# Editing a minibinder against a PIN domain-containing protein

The starting design was a 64-residue minibinder that rested its second and third helices against a PIN domain-containing protein from Pseudomonadota.

Target sequence: MGLLLDTATLIWWIYDARRLPVGAIQAIKDDQRVFVSSVTAMELATKLRIGKLPQVHALVAGFAKHCAIDGFEILPLLHEHVLRGGSVPGEPRDPFDRMLAGQAIVENLSIVSPDVAFDALGARRLW

Starting design: MRETRDLIDELARRIEDPDTREALAYIARQFDDIVENPDDYSARQIRERLANKRDVLLELRAAL

Predicted structure:
């Protein structure tokens, strides 16, 4: 059993954990595995490049180091993940969300995210 | 825990790179959270998270 943090949750955990609900904070502190996706690394790098998230420069520059600080494991992106995420019918169109959802489903992880789109994509969501 | 605090304080005086200073600030916040809220964590989580932070701090110091 384990958790997959979405990109927003990782940002808030690192920069302002007070924005996370108590249940999410407790889950991340619990004695279980916490994953951060390679998809999140790309989403952060992309948004930094296009000027949407200038505050994440240090996180992008030291992504693996930031994950290591609290023992978060980087989850590689496999073809099974992307095929699952891309194949789910329905409205959510964000390819980053779809890839994360596919990873959570295939790896049987609970995604920690405020975004109800993950419910619609069939992922187990914790918030 | 004194040794980890001393290492954080040493690196805060020596590191100039802004990205690295932000990473150090994150380490410091998470370290302080463990010290101030130990009941939020199991004993195993405290040991693992403190070891993880010490390993990163030692890596940062070695790079100076």
């Amino acid at each position: 059993m384990g958790l997959l943090l979405d990109t927003a949750t990782l940002i808030w955990w690192i920069y302002d954990a007070r924005r996370l609900p108590v249940g999410a904070i407790q889950a991340i502190k619990d004695d279980q595995r916490v994953f951060v996706s390679s998809v999140t690394a790309m989403e952060l790098a992309t948004k930094l490049r296009i000027g949407k998230l200038p505050q994440v420069h240090a996180l992008v520059a030291g992504f693996a180091k930031h994950c290591a600080i609290d023992g978060f494991e980087i989850l590689p992106l496999l073809h099974e993940h992307v095929l699952r995420g891309g194949s789910v019918p329905g409205e959510p169109r964000d390819p980053f969300d779809r890839m994360l959802a596919g990873q959570a489903i295939v790896e049987n992880l609970s995604i920690v995210s405020p975004d109800v789109a993950f419910d619609a994509l069939g992922a187990r969501r914790l918030w | 825990m004194r040794e980890t605090r001393d290492l954080i304080d040493e690196l805060a005086r020596r590191i100039e790179d802004p990205d690295t200073r932000e990473a150090l600030a994150y380490i410091a916040r998470q370290f302080d959270d463990i010290v101030e809220n130990p009941d939020d964590y199991s004993a195993r989580q405290i040991r693992e998270r403190l070891a993880n932070k010490r390993d990163v701090l030692l890596e940062l110091r070695a790079a100076l």

On binder helix 2, Tyr26 lay among the target's Trp13, Ile14, His66 and Ile69. The binder's Tyr26, Gln30, Arg49 and Lys53 converged on target Asp70, while salt bridges farther out reached target Lys29, Asp31 and Lys65. All structures and binding changes here were computed predictions, not measurements.

## Design 1: histidine in place of Tyr26

Besides packing, Tyr26 hydrogen-bonded to target Trp13 and Asp70. Histidine performed about as well as the starting design in silico and was not kept. It lost target Trp13 but still lay against Ile14, His66 and Ile69 and bonded to His66 and Asp70, so a smaller polar ring apparently sufficed.

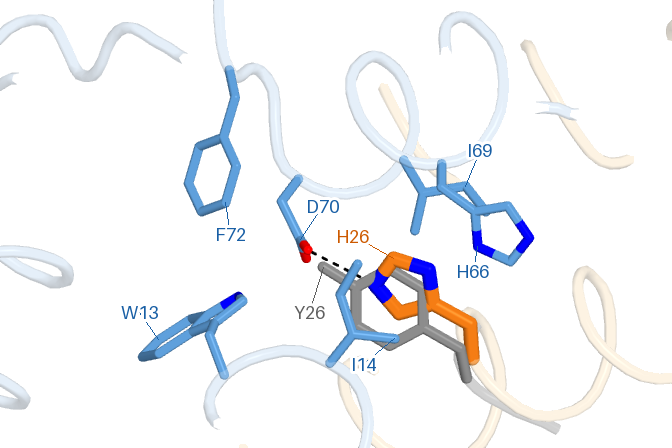
Histidine (orange) in place of Tyr26 (gray), with target residues including Trp13, His66 and Asp70 in blue. Here and below, any dashes link polar atoms that lie close in one sampled model; the text counts only contacts that most of the models share.

## Design 2: lysine in place of Arg49

Arg49, on helix 3, linked the backbone of target Ile28 to the charge of target Asp70. The lysine design underperformed the starting design in silico. Lysine only grazed target Ile69 and Asp70, suggesting that here charge alone could not replace arginine's longer, branched reach.

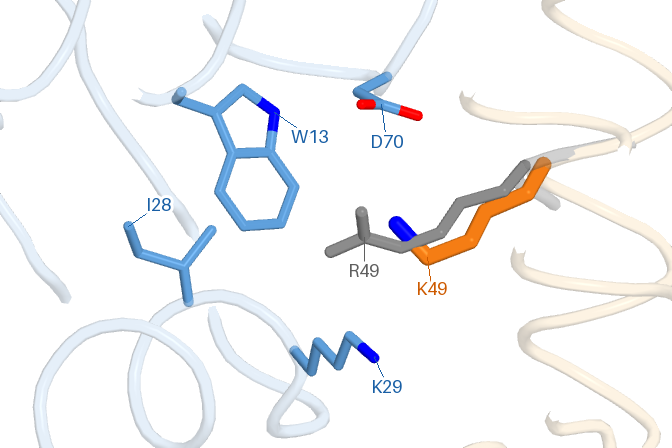
Lysine in place of Arg49, near target Ile28 and Asp70.

## Design 3: valine in place of Asn52

Asn52, on helix 3, only brushed the target from Ala68 to Gly71. In silico, valine fell far below the starting design. It settled against target Ala68, while binder Arg49 lost its bond to target Ile28. A branched, nonpolar side chain may have disturbed the neighbouring polar network.

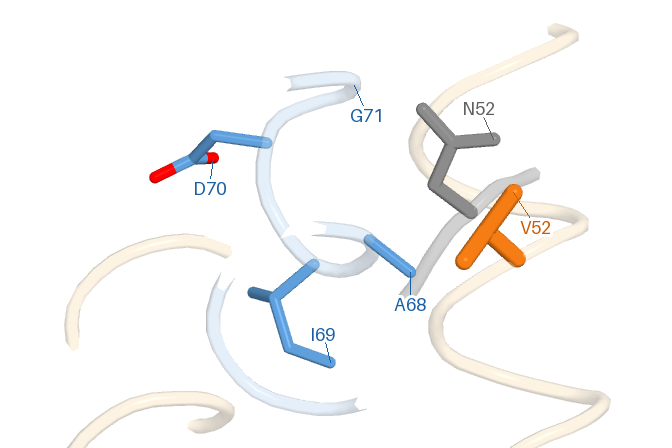
Valine in place of Asn52, beside target Ala68 to Gly71.

## Design 4: aspartate in place of Glu22

Glu22, on helix 2, rested against target Ala58. Aspartate outperformed the starting design in silico, and this design became the current lead. It kept that contact and added packing and a hydrogen bond with target Tyr15, probably because the shorter chain positioned the same charge better.

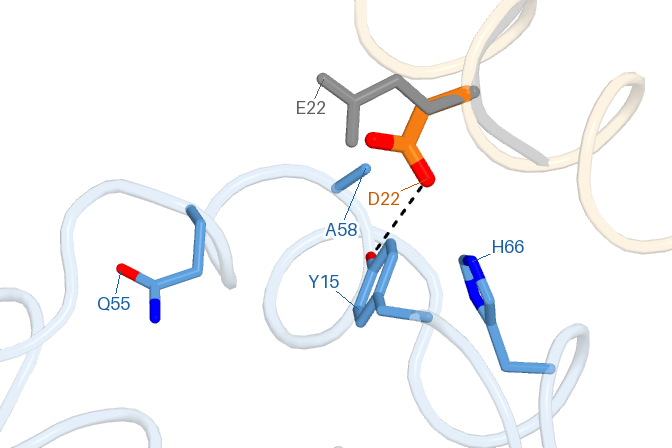
Aspartate in place of Glu22, with target Tyr15, Ala58 and His66.

## Design 5: glutamate in place of Arg29, lysine in place of Gln45

Arg29, on helix 2, hydrogen-bonded to the backbone of target Ile14, and Gln45, on helix 3, to target Asp31. The pair underperformed the current lead by a wide margin in silico. The complex could not be modelled reliably, leaving no contacts to explain the drop or separate the edits.

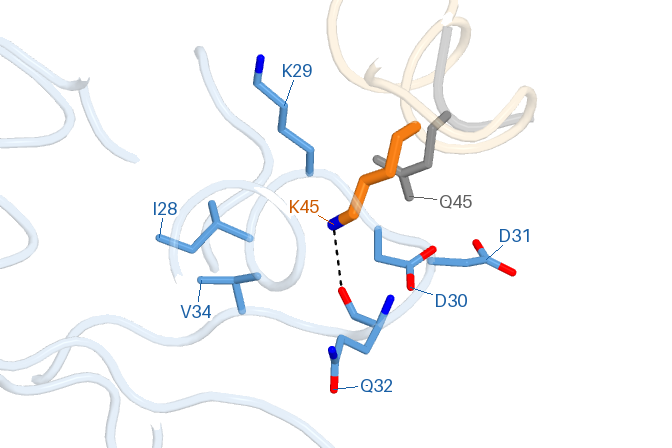
Lysine in place of Gln45, with target Lys29, Asp30 and Asp31.

## Design 6: arginine in place of Gln30, methionine in place of Lys53

Gln30, on helix 2, touched target Trp13 and bonded to Asp70; Lys53, on helix 3, held target Asp70 and the Ile69 backbone. This design greatly underperformed the current lead in silico. Arginine formed its own salt bridge to Asp70, but methionine kept only packing against Ile69, and binder Asp22 lost target Tyr15. Removing lysine's polar bonds may have been costly, though neither edit was tested alone.

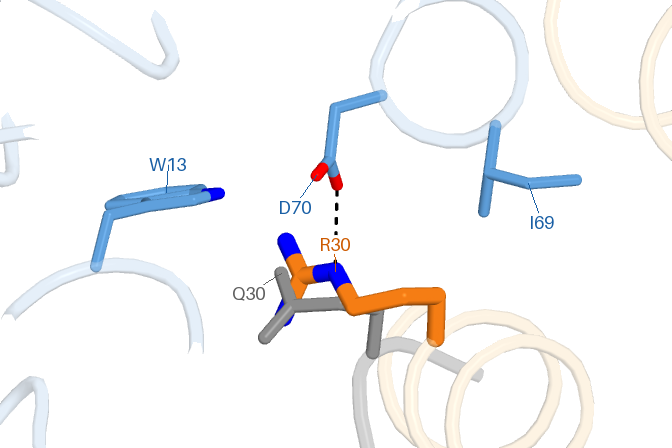
Arginine in place of Gln30, with target Trp13, Ile69 and Asp70.

## Design 7: valine in place of Ala23, glutamate in place of Ala63

Ala23, on helix 2, hardly reached target His66 and Ile69, and Ala63, late in helix 3, had no lasting partner. Together the edits outperformed the current lead in silico and were carried forward with Asp22. Valine packed against target His66, glutamate paired with target Lys65, and binder Asp22 gained a hydrogen bond to His66. Fuller packing, the charge pair or both could account for the gain.

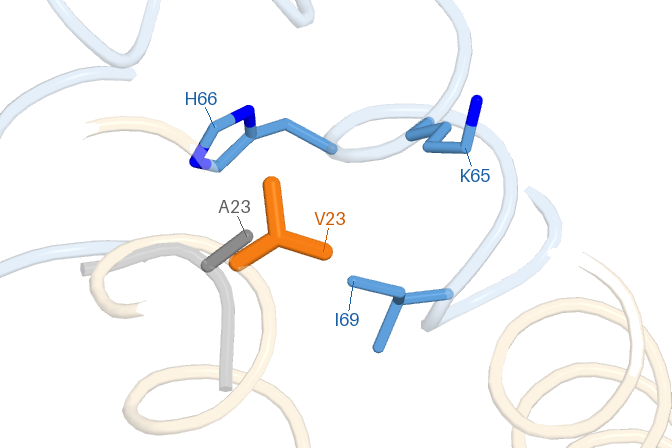
Valine in place of Ala23, with target Lys65, His66 and Ile69.

## Design 8: glutamine in place of Glu59

Glu59, on helix 3, originally formed a salt bridge with target Lys65 but only skimmed it in the current lead. The edit made little difference in silico and was dropped. Glutamine's contact was equally faint, perhaps because binder Glu63 now engaged that lysine.

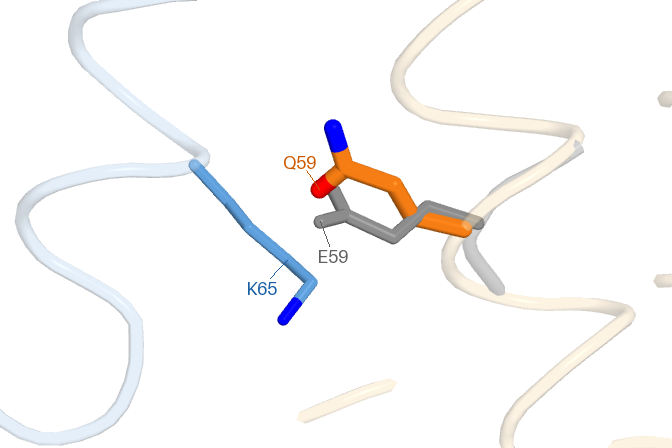
Glutamine in place of Glu59, near target Lys65.

## Design 9: glutamate in place of Asp33, tyrosine in place of Arg49

Asp33, on helix 2, formed a salt bridge with target Lys29, while Arg49 spanned target Ile28 and Asp70. In silico, the combination severely underperformed the current lead. Glutamate found no stable partner, tyrosine merely brushed Lys29, and binder Asp22 lost target Tyr15 and His66. Either broken salt bridge could have contributed.

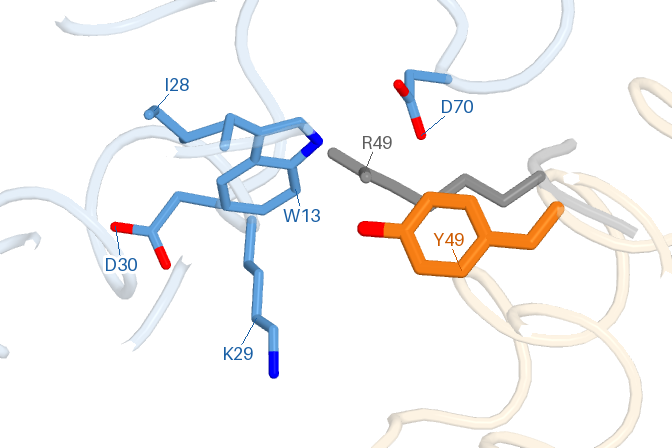
Tyrosine in place of Arg49, with target Ile28, Lys29 and Asp70.

## Design 10: methionine in place of Asn52

Asn52 still sat lightly beside target Ala68 to Gly71. Methionine underperformed the current lead in silico. It leaned on target Gly71, and binder Gln45 moved its hydrogen bond from target Asp31 to the Lys29 backbone. Added nonpolar bulk seemed a poor trade for the small amide.

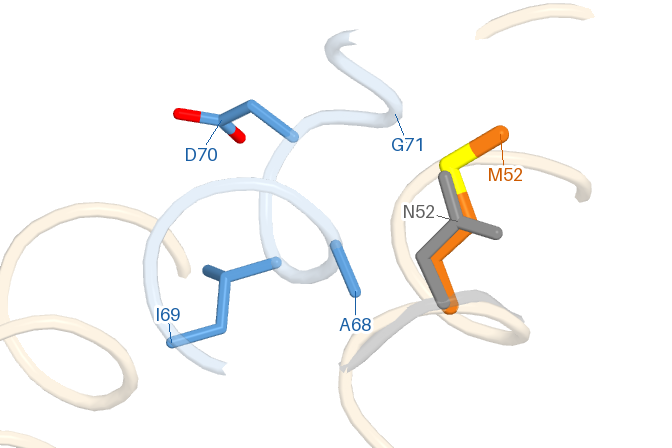
Methionine in place of Asn52, beside target Ala68 to Gly71.

## Design 11: serine in place of Gln30, lysine in place of Arg49

Gln30 and Arg49 each engaged target Asp70, with Arg49 also reaching target Ile28. The design ran about level with the current lead in silico and was not adopted. Serine kept a hydrogen bond to Asp70, and lysine bonded to that residue's backbone. Lysine alone had hurt earlier, so serine may have made room for it, although the lead had also changed since then.

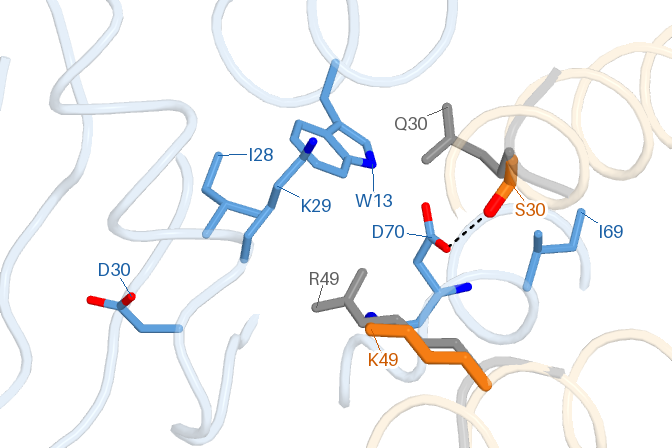
Serine in place of Gln30 and lysine in place of Arg49, with target Trp13, Ile28 and Asp70.

## Design 12: tyrosine in place of Asp33

Asp33 offered a negative charge to target Lys29. With tyrosine there, the design underperformed the current lead heavily in silico. The ring made no persistent contact, and binder Asp22 lost target Tyr15 and His66. Since glutamate had also missed Lys29, both charge and length probably mattered here.

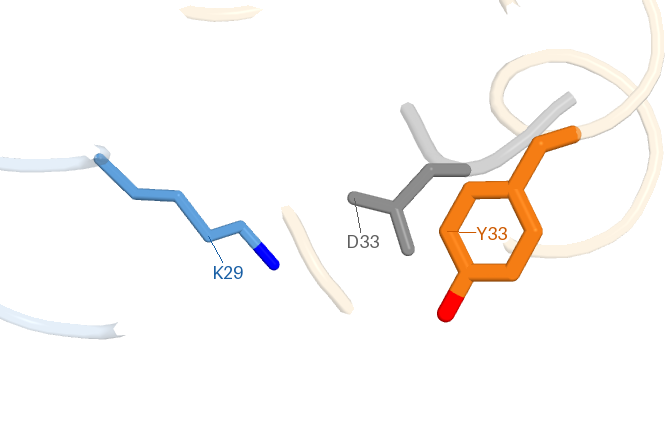
Tyrosine in place of Asp33, near target Lys29.

## Design 13: histidine in place of Val23, histidine in place of Gln45

Val23 lay against target His66, and Gln45 bonded to target Asp31. The result in silico was far below the current lead. The prediction gave no dependable placement for the binder, so contacts could not show which histidine was responsible, or why.

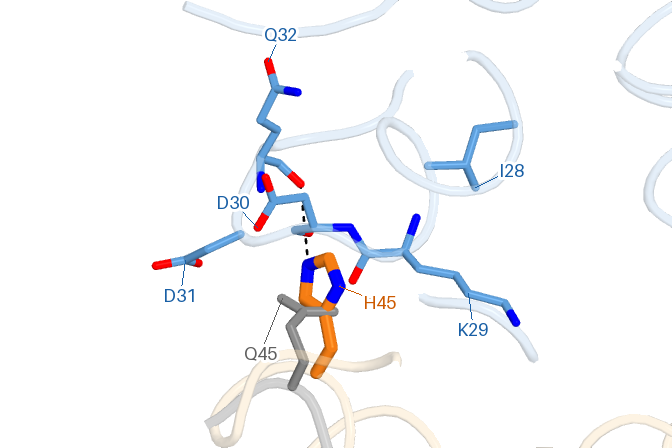
Histidine in place of Gln45, with target Lys29, Asp30 and Asp31.

## Design 14: glutamine in place of Arg49

Arg49 supplied a salt bridge to target Asp70 and a hydrogen bond to the Ile28 backbone. Glutamine sharply underperformed the current lead in silico. It touched Asp70 and bonded to its backbone but missed Ile28, while binder Asp22 again lost target Tyr15 and His66. Lysine's milder effects suggested that positive charge mattered at this position.

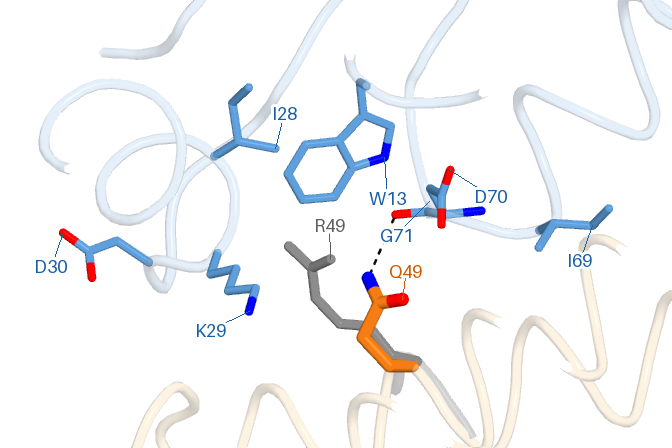
Glutamine in place of Arg49, with target Ile28, Asp70 and Gly71.

## Design 15: leucine in place of Gln45

Gln45 lay against target Asp31 and hydrogen-bonded to it. In silico, leucine underperformed the current lead. It packed against target Lys29 instead, and binder Arg49 lost its salt bridge to target Asp70. A side chain unable to hydrogen-bond was probably ill suited to this charged target loop.

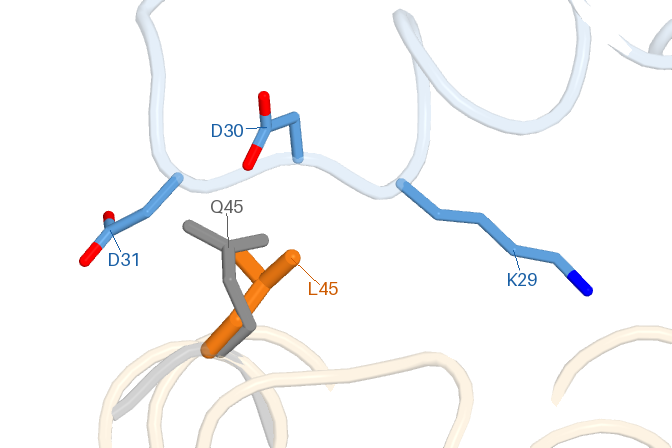
Leucine in place of Gln45, with target Lys29, Asp30 and Asp31.

## Design 16: valine in place of Arg29, glutamine in place of Glu63

Arg29 bonded to the backbone of target Ile14, and Glu63 paired with target Lys65. Replacing both gave a design that underperformed the current lead in silico. Valine had no regular contact, glutamine scarcely reached Lys65, and binder Gln30 lost its hydrogen bond to target Asp70. The lost polar links were a likely cause, but each edit's share was unresolved.

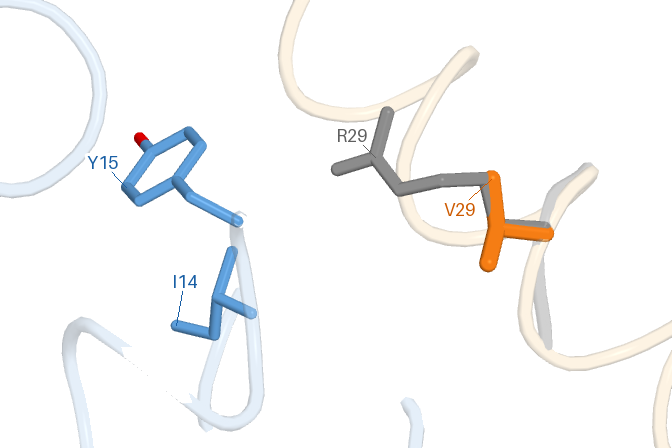
Valine in place of Arg29, near target Ile14 and Tyr15.

## Design 17: isoleucine in place of Asn52

Asn52 made only glancing contact around target Ile69 and Asp70. Isoleucine underperformed the current lead by a large margin in silico. It packed against Ile69, but binder Val56 lost that contact and binder Arg49 let go of target Ile28. Like valine, isoleucine branches close to the backbone, which may explain why both cost more than flexible methionine in this helix.

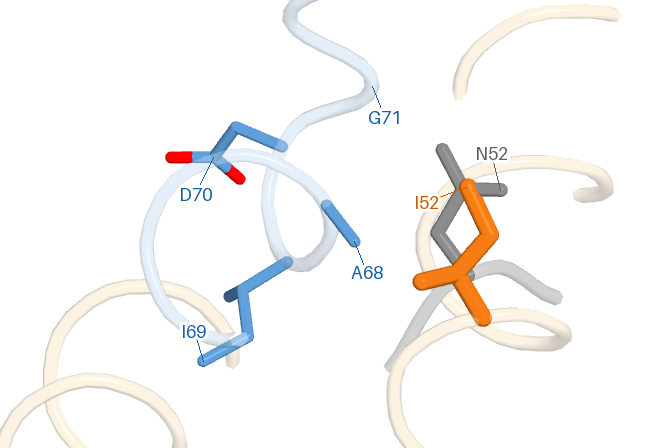
Isoleucine in place of Asn52, beside target Ala68 to Gly71.

## The final design

Design 7 was the best overall and outperformed the starting design in silico, with a confidently predicted interface. It carried aspartate in place of Glu22, valine in place of Ala23 and glutamate in place of Ala63.

Final sequence: MRETRDLIDELARRIEDPDTRDVLAYIARQFDDIVENPDDYSARQIRERLANKRDVLLELRAEL

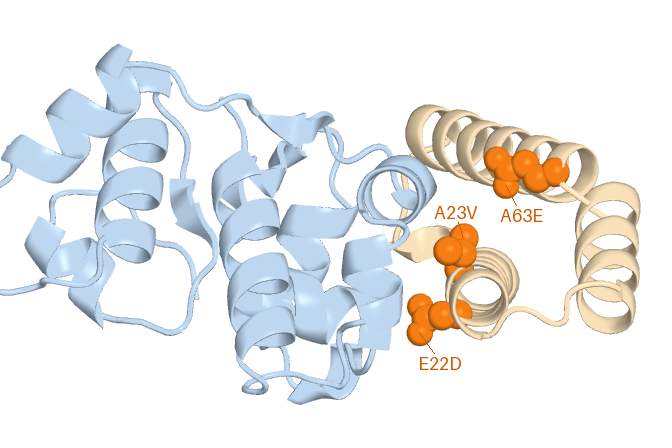
The final complex, with the target pale blue, the binder pale orange and the side chains that differ from the start as orange spheres.

## What the predictions favored

At the centre, the predictions favored a polar ring, tyrosine or histidine, at binder position 26 against target Ile14, His66 and Ile69. They also favored hydrogen-bond donors and positive charges around target Asp70. Binder Arg49 had the clearest support, while Lys53 was changed only alongside another edit.

Toward the edges, they favored short acids at binder positions 22 and 33, facing target Tyr15 and Lys29 respectively, and glutamine at 45 for target Asp31. Binder Val23 and Glu63 helped as a pair, meeting target His66 and Lys65, and with them in place the charge at binder position 59 was dispensable.

The edits to avoid were uncharged residues at binder position 49, a bulky ring at 33 and nonpolar residues at 45 or 52, especially valine or isoleucine at 52. Replacing binder Arg29 also fared poorly, though only in paired edits. On this surface, new packing did not improve predicted binding when it displaced existing polar contacts.